Substitutions in an antibody Fv against Escherichia coli YdfZ

The target is the putative selenoprotein YdfZ: MTTYDRNRNAITTGSRVMVSGTGHTGKILSIDTEGLTAEQIRRGKTVVVEGCEEKLAPLDLIRLGMN

The starting Fv is: VH: EVQLVQSGAEVKKPGSSVKVSCKASGYDFTDSFLSWVRQAPGQGLEWMGEIFVEDGDTYYAQKFQGRVTITADESTSTAYMELSSLRSEDTAVYYCARFDPDRHAFVYWGQGTLVTVSS VL: NFMLTQPHSVSESPGKTVTISCTRSSGSIRIYGVQWYQQRPGSAPTTVIYRNNKRLSGVPDRFSGSIDSSSNSASLTISGLKTEDEADYYCQSDGNSIFQVVFGGGTKLTVL

Predicted structure:
Amino acid sequence: MTTYDRNRNAITTGSRVMVSGTGHTGKILSIDTEGLTAEQIRRGKTVVVEGCEEKLAPLDLIRLGMN
Amino acid sequence: EVQLVQSGAEVKKPGSSVKVSCKASGYDFTDSFLSWVRQAPGQGLEWMGEIFVEDGDTYYAQKFQGRVTITADESTSTAYMELSSLRSEDTAVYYCARFDPDRHAFVYWGQGTLVTVSS
Amino acid sequence: NFMLTQPHSVSESPGKTVTISCTRSSGSIRIYGVQWYQQRPGSAPTTVIYRNNKRLSGVPDRFSGSIDSSSNSASLTISGLKTEDEADYYCQSDGNSIFQVVFGGGTKLTVL
Repeated sequence: MTTYDRNRNAITTGSRVMVSGTGHTGKILSIDTEGLTAEQIRRGKTVVVEGCEEKLAPLDLIRLGMN
Repeated sequence: EVQLVQSGAEVKKPGSSVKVSCKASGYDFTDSFLSWVRQAPGQGLEWMGEIFVEDGDTYYAQKFQGRVTITADESTSTAYMELSSLRSEDTAVYYCARFDPDRHAFVYWGQGTLVTVSS
Repeated sequence: NFMLTQPHSVSESPGKTVTISCTRSSGSIRIYGVQWYQQRPGSAPTTVIYRNNKRLSGVPDRFSGSIDSSSNSASLTISGLKTEDEADYYCQSDGNSIFQVVFGGGTKLTVL
């Protein structure tokens, strides 16, 4: 499942990301999509990141390993 | 094949508003991020904001918060940028540009629209 | 907030090589990446380099890009300079702050 991070990078399950506020890095484990619009997915706390207890918004993430 | 065609030049008085259009063709308009970038005479490029056309979600640079409104009309494949409370320093060429997420770049640009704010 | 700093102008003779620098003031240039745009007088910008070092289709291979993490900077290198390369060049990266796209101040390249 695909959405976009803070900087318009595509992210999906398995993408390696950095959490903007904390600098924590980890892989995306899941993204909530059922019954949600693209805006709700990107702005909502829809993403499970490895090592994070709370779900995070795609807009709080920065995809790593693009280059 | 991908084209962004903008509306013509405008001359405006301080305190008024301007609305520039950007008509897209040759790609899926709804599956895109479209930005507005301006350039004052002799100056560099300045990003103003964007719209994700699919859901109409918008993001604005802090400098333009409260003055800029970006919209899109899917039925005509046209995006709009409206800038209010115009001042002389808003004199610039205004570009629309399509962001390509795969390349992470603004790959397609409109021809630009000169907006002159004369007091 | 961050800035991208470029030299105001550079010049070089046809056939030679020029390098245009772009230094990021905060946040890792490696994490956020850099794009390069060319703008000829009276024209809209066009993309030359994306994701640090990748040429857009149709861009001659004499254009190349690189980054240096230790100086937090990017470089656009143009070898075999031609008079048609005379233009303004902008680097661009993403902001640390939410929803910011930042361009460098631009570099005027003169080929004399």

The site spans target residues Y4 and R6 to A10, a helical patch of E39, R42 and R43, the hydrophobic M18, L59 and I62, and the tail ending in G65, M66 and N67. Binder residues are marked HC (heavy chain) or LC (light chain) and numbered sequentially along each chain; unmarked residues are the target's. All structures and outcomes come from computation, not experiment. Each mutant is compared with the parent, the best design so far.

HC F33 rests against Y4, R8 and R42. Following HC F33D, how does binding compare with the parent's?

Result: Predicted binding is comparable, and the parent stays. The aspartate forms a salt bridge with R8, which may offset the lost ring packing.

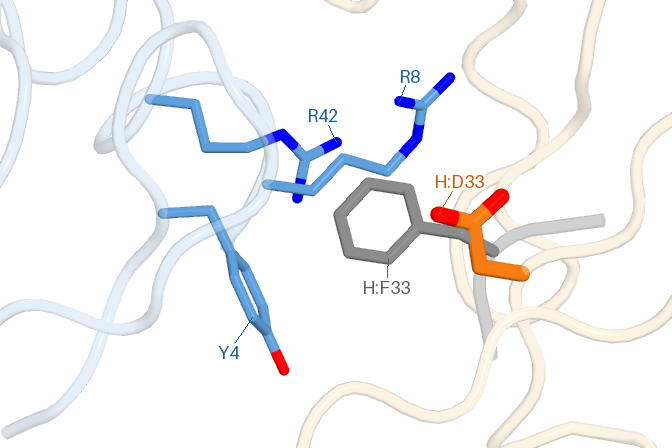
HC F33D beside Y4, R8 and R42, with the old side chain gray, the new one orange and target residues blue. Here and below, any dashes link polar atoms that lie close in one sampled model; the text counts only contacts that most of the models share.

HC F52 touches Y4, HC D57 pairs with R43 near E39, HC F99 touches R8, and LC N52 touches N67. Is it true that combining HC F52L, HC D57R, HC F99W and LC N52H would impair recognition?

Result: True, predicted recognition is greatly impaired. The mutant cannot be placed reliably on the target, and no single substitution can be blamed.

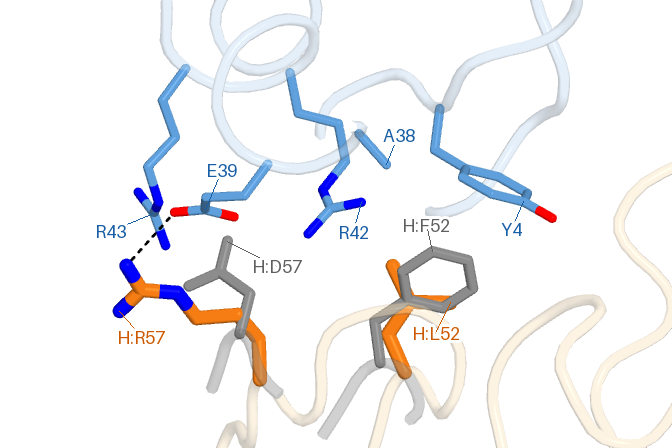
HC D57R and HC F52L with Y4, E39, R42 and R43.

HC F33 contacts Y4, R8 and R42. Does HC F33W make a better binder?

Result: Yes, it is predicted to, and this mutant becomes the parent. Tryptophan keeps Y4 and R8, while R42 now forms salt bridges with HC D55 and HC D57. The larger ring may preserve packing while steering R42 toward these acids.

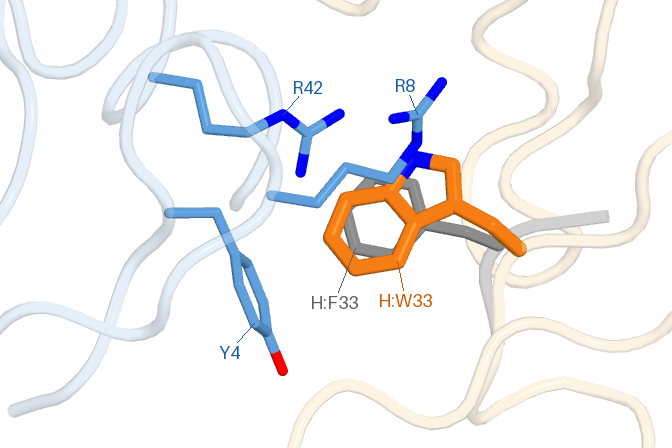
HC F33W with Y4, R8 and R42.

HC F99 lies against R8. Should HC F99Q be avoided?

Result: Yes, predicted binding drops sharply. Glutamine hydrogen-bonds to R8, apparently a poor exchange for an aromatic face against the arginine's flat, charged group.

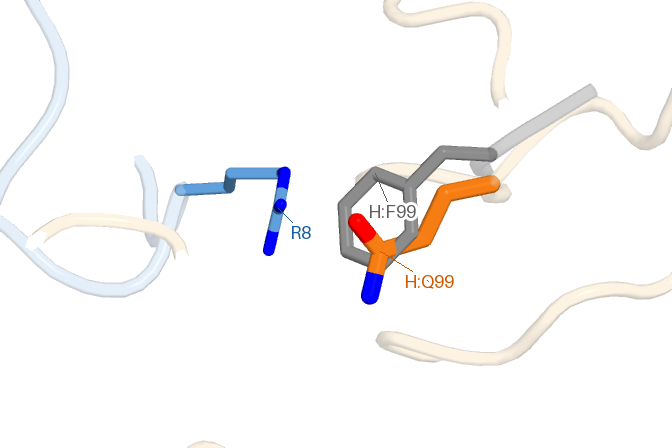
HC F99Q with R8.

HC E50 touches R8 and forms a salt bridge with it. Following HC E50W, how does the mutant compare with the parent?

Result: It is predicted to bind far worse, with no dependable binding geometry. Removing R8's charge partner and adding bulk probably both contribute.

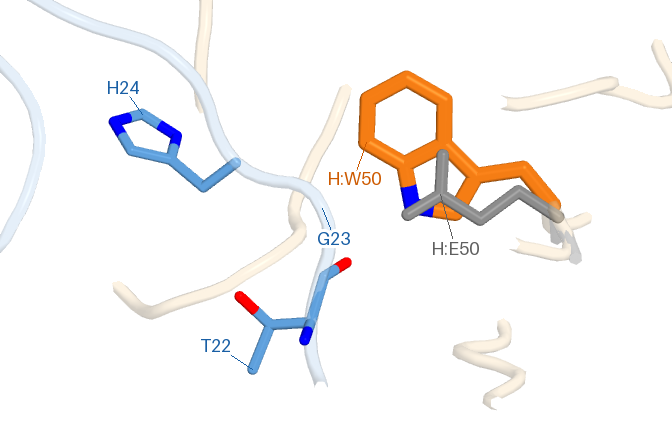
HC E50W with T22, G23 and H24, the parent overlaid on the mutant's pose.

LC N52 sits against N67. LC N52R would impair recognition: true?

Result: Not true; computed recognition stays steady, and the parent is retained. Arginine keeps the contact and adds a hydrogen bond to N67, but HC W33 loses Y4, perhaps cancelling any gain.

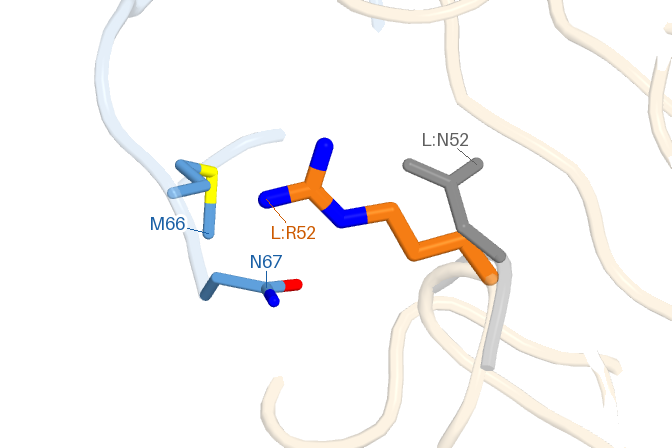
LC N52R with M66 and N67.

LC D94 contacts N7. Does LC D94H improve the binder?

Result: No, it is predicted to be a much worse one. Histidine still touches N7 and hydrogen-bonds to R8. The likely cost is negative charge near R8, with which the aspartate pairs in several other models, though not in this parent.

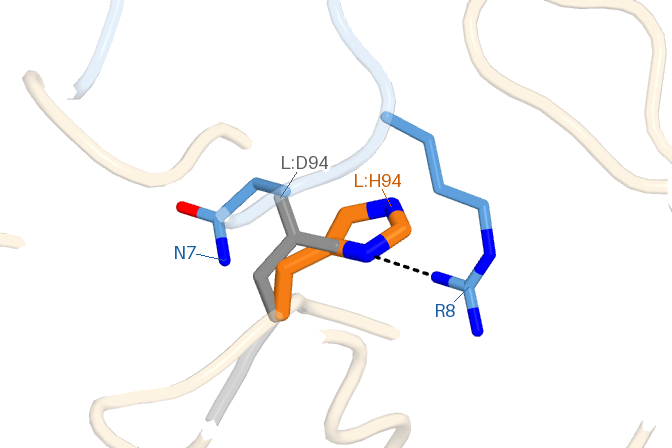
LC D94H with N7 and R8.

LC I31 nestles against M18 and L64. Should LC I31L be avoided?

Result: Not necessarily; it is neutral in the prediction, though not adopted. Leucine keeps M18 and trades L64 for I62, suggesting that this hydrophobic patch accepts either shape.

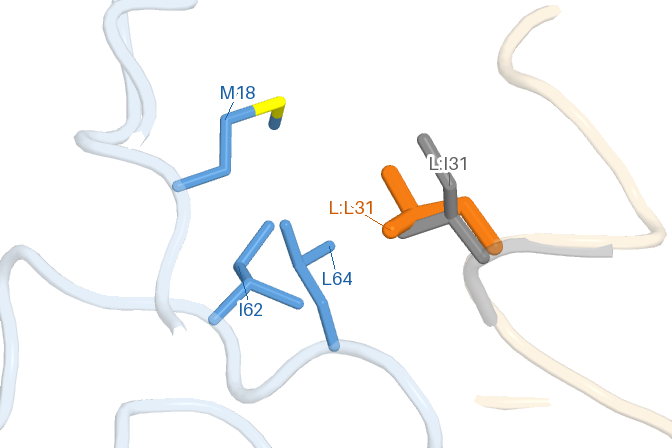
LC I31L with M18, I62 and L64.

HC Y59 hydrogen-bonds to R43. How does binding compare after HC Y59E?

Result: Modelled binding is slightly worse. Glutamate forms a salt bridge with R6, but the R43 bond goes, and HC D55 and HC D57 lose their bridges to R42. The new pairing seems not quite to repay those losses.

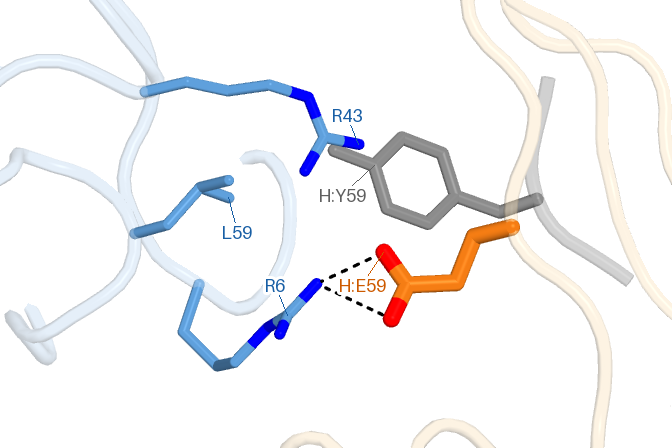
HC Y59E with R6, R43 and L59.

LC Y32 leans on I62. Is it true that LC Y32F would impair recognition?

Result: True, predicted recognition is impaired. Phenylalanine still meets I62, so the local contacts do not explain the decline. Contacts lost elsewhere, with Y4, R6 and N67, may play a part.

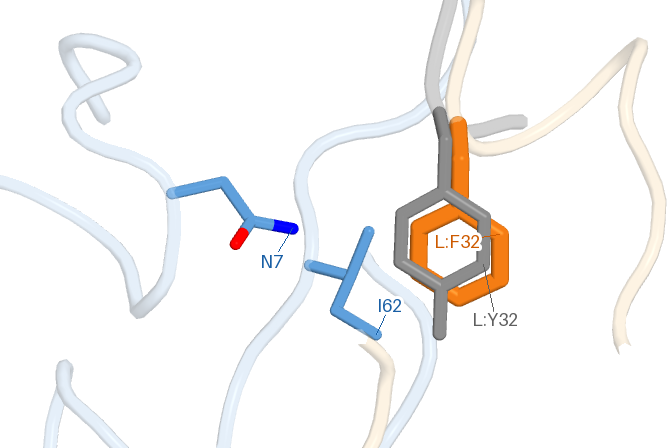
LC Y32F with N7 and I62.

LC F99 touches R6, R8 and L59, and its backbone hydrogen-bonds to R6 and R8. Does LC F99S make a better binder?

Result: Yes, slightly, by prediction, and it becomes the parent. Serine gives up the packing but keeps the backbone bonds, which suggests that the main chain matters more here than the ring.

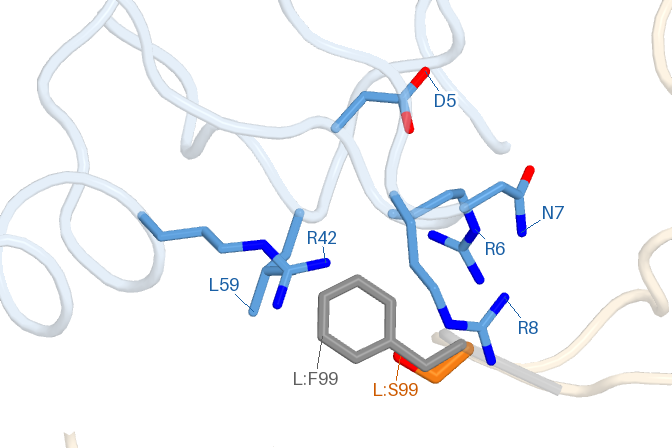
LC F99S with R6, R8, R42 and L59.

LC N96 hydrogen-bonds to R6 through its backbone. Should LC N96D be avoided?

Result: Not necessarily; predicted binding is about the same, and the parent stays. The bond persists, as expected for one that does not use the side chain.

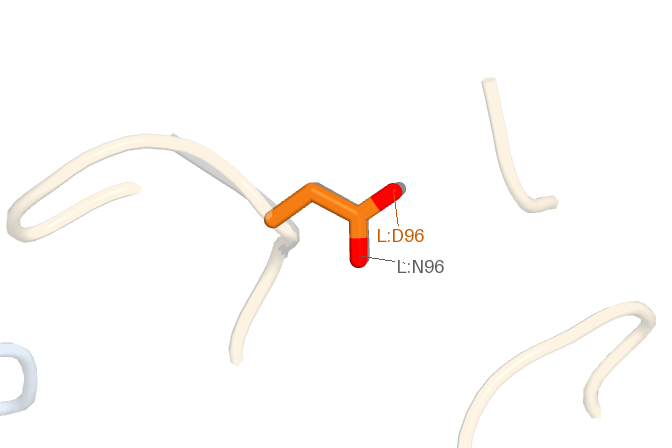
LC N96D, with no target residue near enough to show.

LC S99 makes backbone hydrogen bonds to R6 and R8. Following LC S99Q, how does the mutant compare?

Result: It is predicted to bind far worse. Glutamine adds packing and a hydrogen bond with R8, but the backbone bond to R6 disappears, and LC I98 loses R6 and L59. Size alone is an unlikely cause, since phenylalanine fits; glutamine's hold on R8 may pull the loop out of place.

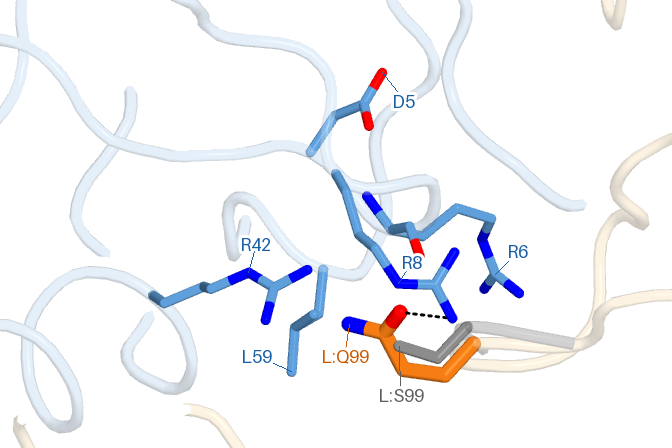
LC S99Q with R6, R8, R42 and L59.

HC H104 hydrogen-bonds to N9. HC H104N would impair recognition: true?

Result: Not true; modelled recognition holds steady, and the parent is unchanged. Asparagine only grazes N7 and N9. Either the bond matters little or gains elsewhere, such as a salt bridge from LC D94 to R8, compensate.

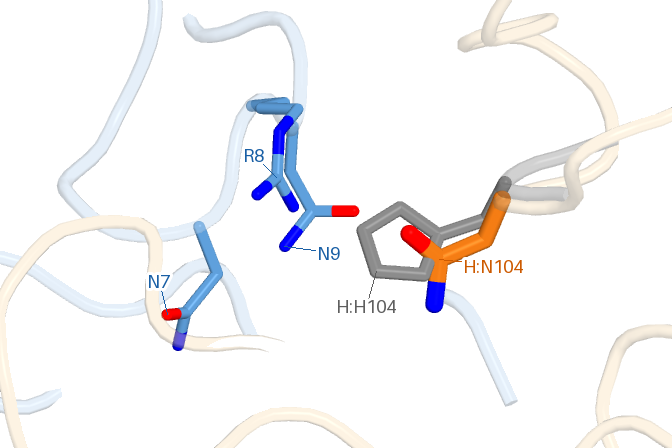
HC H104N with N7, R8 and N9.

HC W33 lies against Y4 and R8. Does the reversion HC W33F improve the binder?

Result: No, it is predicted to be slightly worse. Phenylalanine touches R42 as well as Y4 and R8, so the contacts offer no clear explanation, but the outcome agrees with the earlier preference for tryptophan.

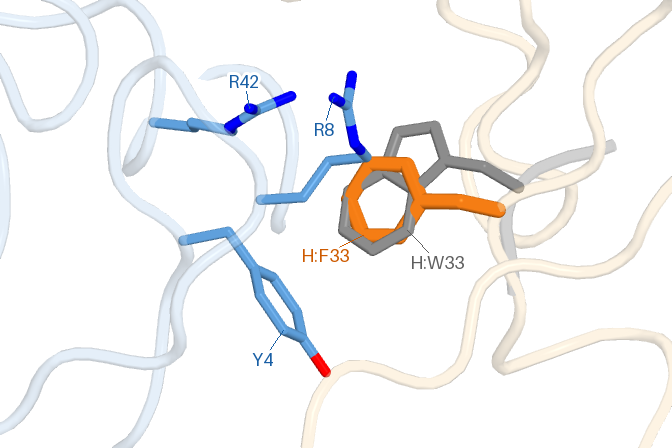
HC W33F with Y4, R8 and R42.

HC W33 contacts Y4 and R8, and LC Y32 contacts I62, while LC S97 only brushes R6 and N7, and LC Q100 brushes R8. Should the combination of HC W33F, LC Y32F, LC S97E and LC Q100E be avoided?

Result: Not necessarily; it is computed to be neutral and is not kept. Both phenylalanines retain the old contacts, HC F33 adds R42, and the glutamates stay peripheral. Each aromatic substitution was unfavorable alone, so added negative charge near R6 and R8 may compensate.

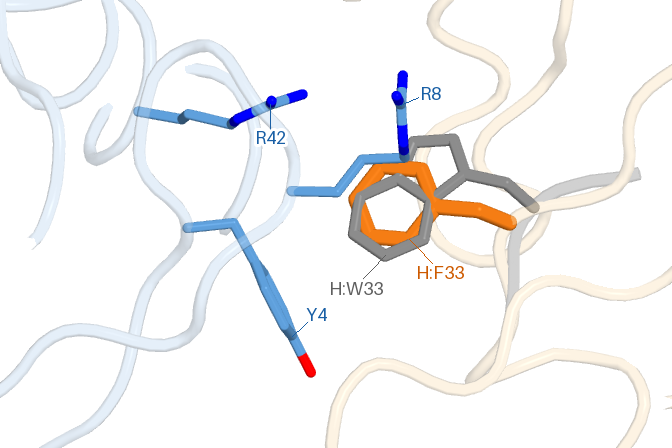
HC W33F in the combined mutant, with Y4, R8 and R42.

HC P101 skims Y4 and R8, LC G33 skims N67, LC N52 rests on N67, and LC Q100 hardly reaches R8. Following HC P101V, LC G33S, LC N52G and LC Q100E together, how does binding compare?

Result: Predicted binding is better, and this mutant becomes the parent. HC V101 meets Y4, LC S33 touches M66 and hydrogen-bonds to its backbone, and LC E100 remains marginal. The backbones of LC G52, LC I29, LC Y32 and LC V34 now bond to N67. The target's tail may have room to settle into the light chain, although no substitution can be credited alone.

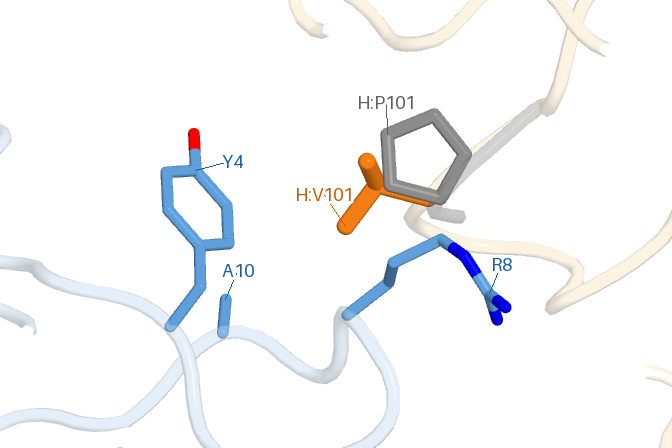
HC P101V with Y4, R8 and A10.

LC S33 touches M66 and bonds to its backbone. Is it true that LC S33Y would impair recognition?

Result: True, computed recognition suffers. Tyrosine contacts and hydrogen-bonds to both M66 and N67, but LC I29 and LC R30 lose their backbone bonds to N67. The ring probably displaces the tail.

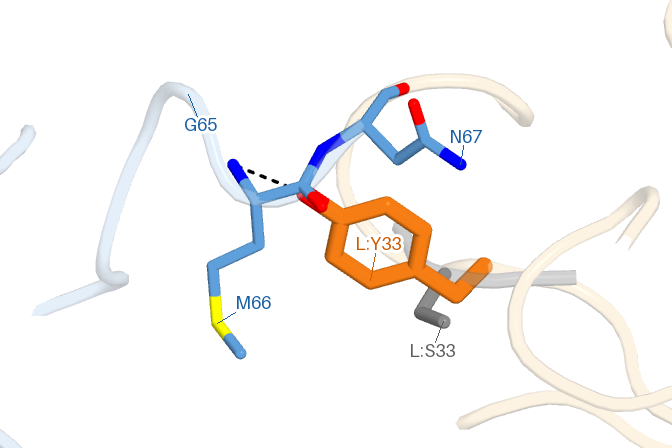
LC S33Y with G65, M66 and N67.

LC I29 bonds to N67 through its backbone. Does LC I29T make a better binder?

Result: No, predicted binding is much the same, and the parent stays. Threonine keeps that bond while neighboring bonds to the tail rearrange, suggesting that this side chain matters little.

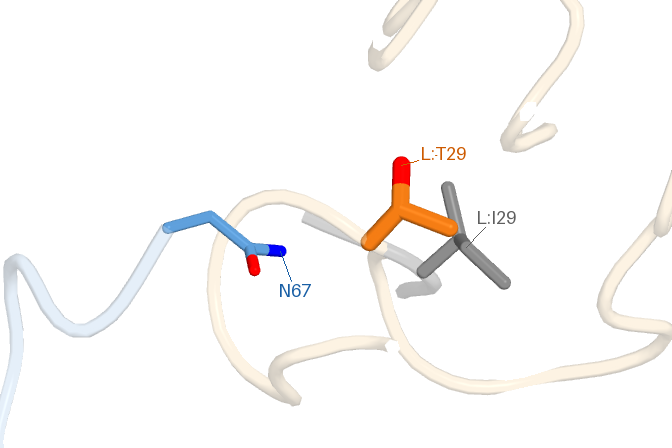
LC I29T with N67.

The best design carries HC F33W, HC P101V, LC G33S, LC N52G, LC F99S and LC Q100E. It is predicted to bind far better than the starting Fv, and its interface is modelled with confidence.

Its sequence is: VH: EVQLVQSGAEVKKPGSSVKVSCKASGYDFTDSWLSWVRQAPGQGLEWMGEIFVEDGDTYYAQKFQGRVTITADESTSTAYMELSSLRSEDTAVYYCARFDVDRHAFVYWGQGTLVTVSS VL: NFMLTQPHSVSESPGKTVTISCTRSSGSIRIYSVQWYQQRPGSAPTTVIYRGNKRLSGVPDRFSGSIDSSSNSASLTISGLKTEDEADYYCQSDGNSISEVVFGGGTKLTVL

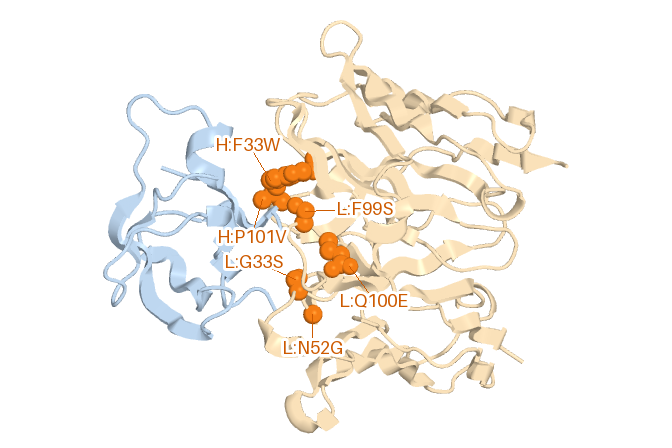
The final complex, with the target pale blue, the binder pale orange and side chains that differ from the start as orange spheres.

Above all, the predictions favor surrounding R8 with aromatic and acidic side chains: tryptophan at HC 33, phenylalanine at HC 99, glutamate at HC 50 and aspartate at LC 94. Next to these, they favor a residue at LC 99 that preserves the backbone bonds to R6 and R8, with serine slightly ahead of phenylalanine. Tyrosine is preferred at LC 32 against I62 and, mildly, at HC 59 beside R43, while either isoleucine or leucine serves at LC 31 against M18.

At the tail, the predictions favor holding N67 with light-chain backbone bonds. Small residues at LC 33 and LC 52 appear to suit this, though their gain is seen only together with HC V101 and LC E100. The changes to avoid are replacing the acids near R8, putting glutamine at HC 99 or LC 99, and crowding the tail with tyrosine at LC 33. A new hydrogen bond is a poor bargain in these models when it costs aromatic packing, a nearby charge or existing backbone bonds.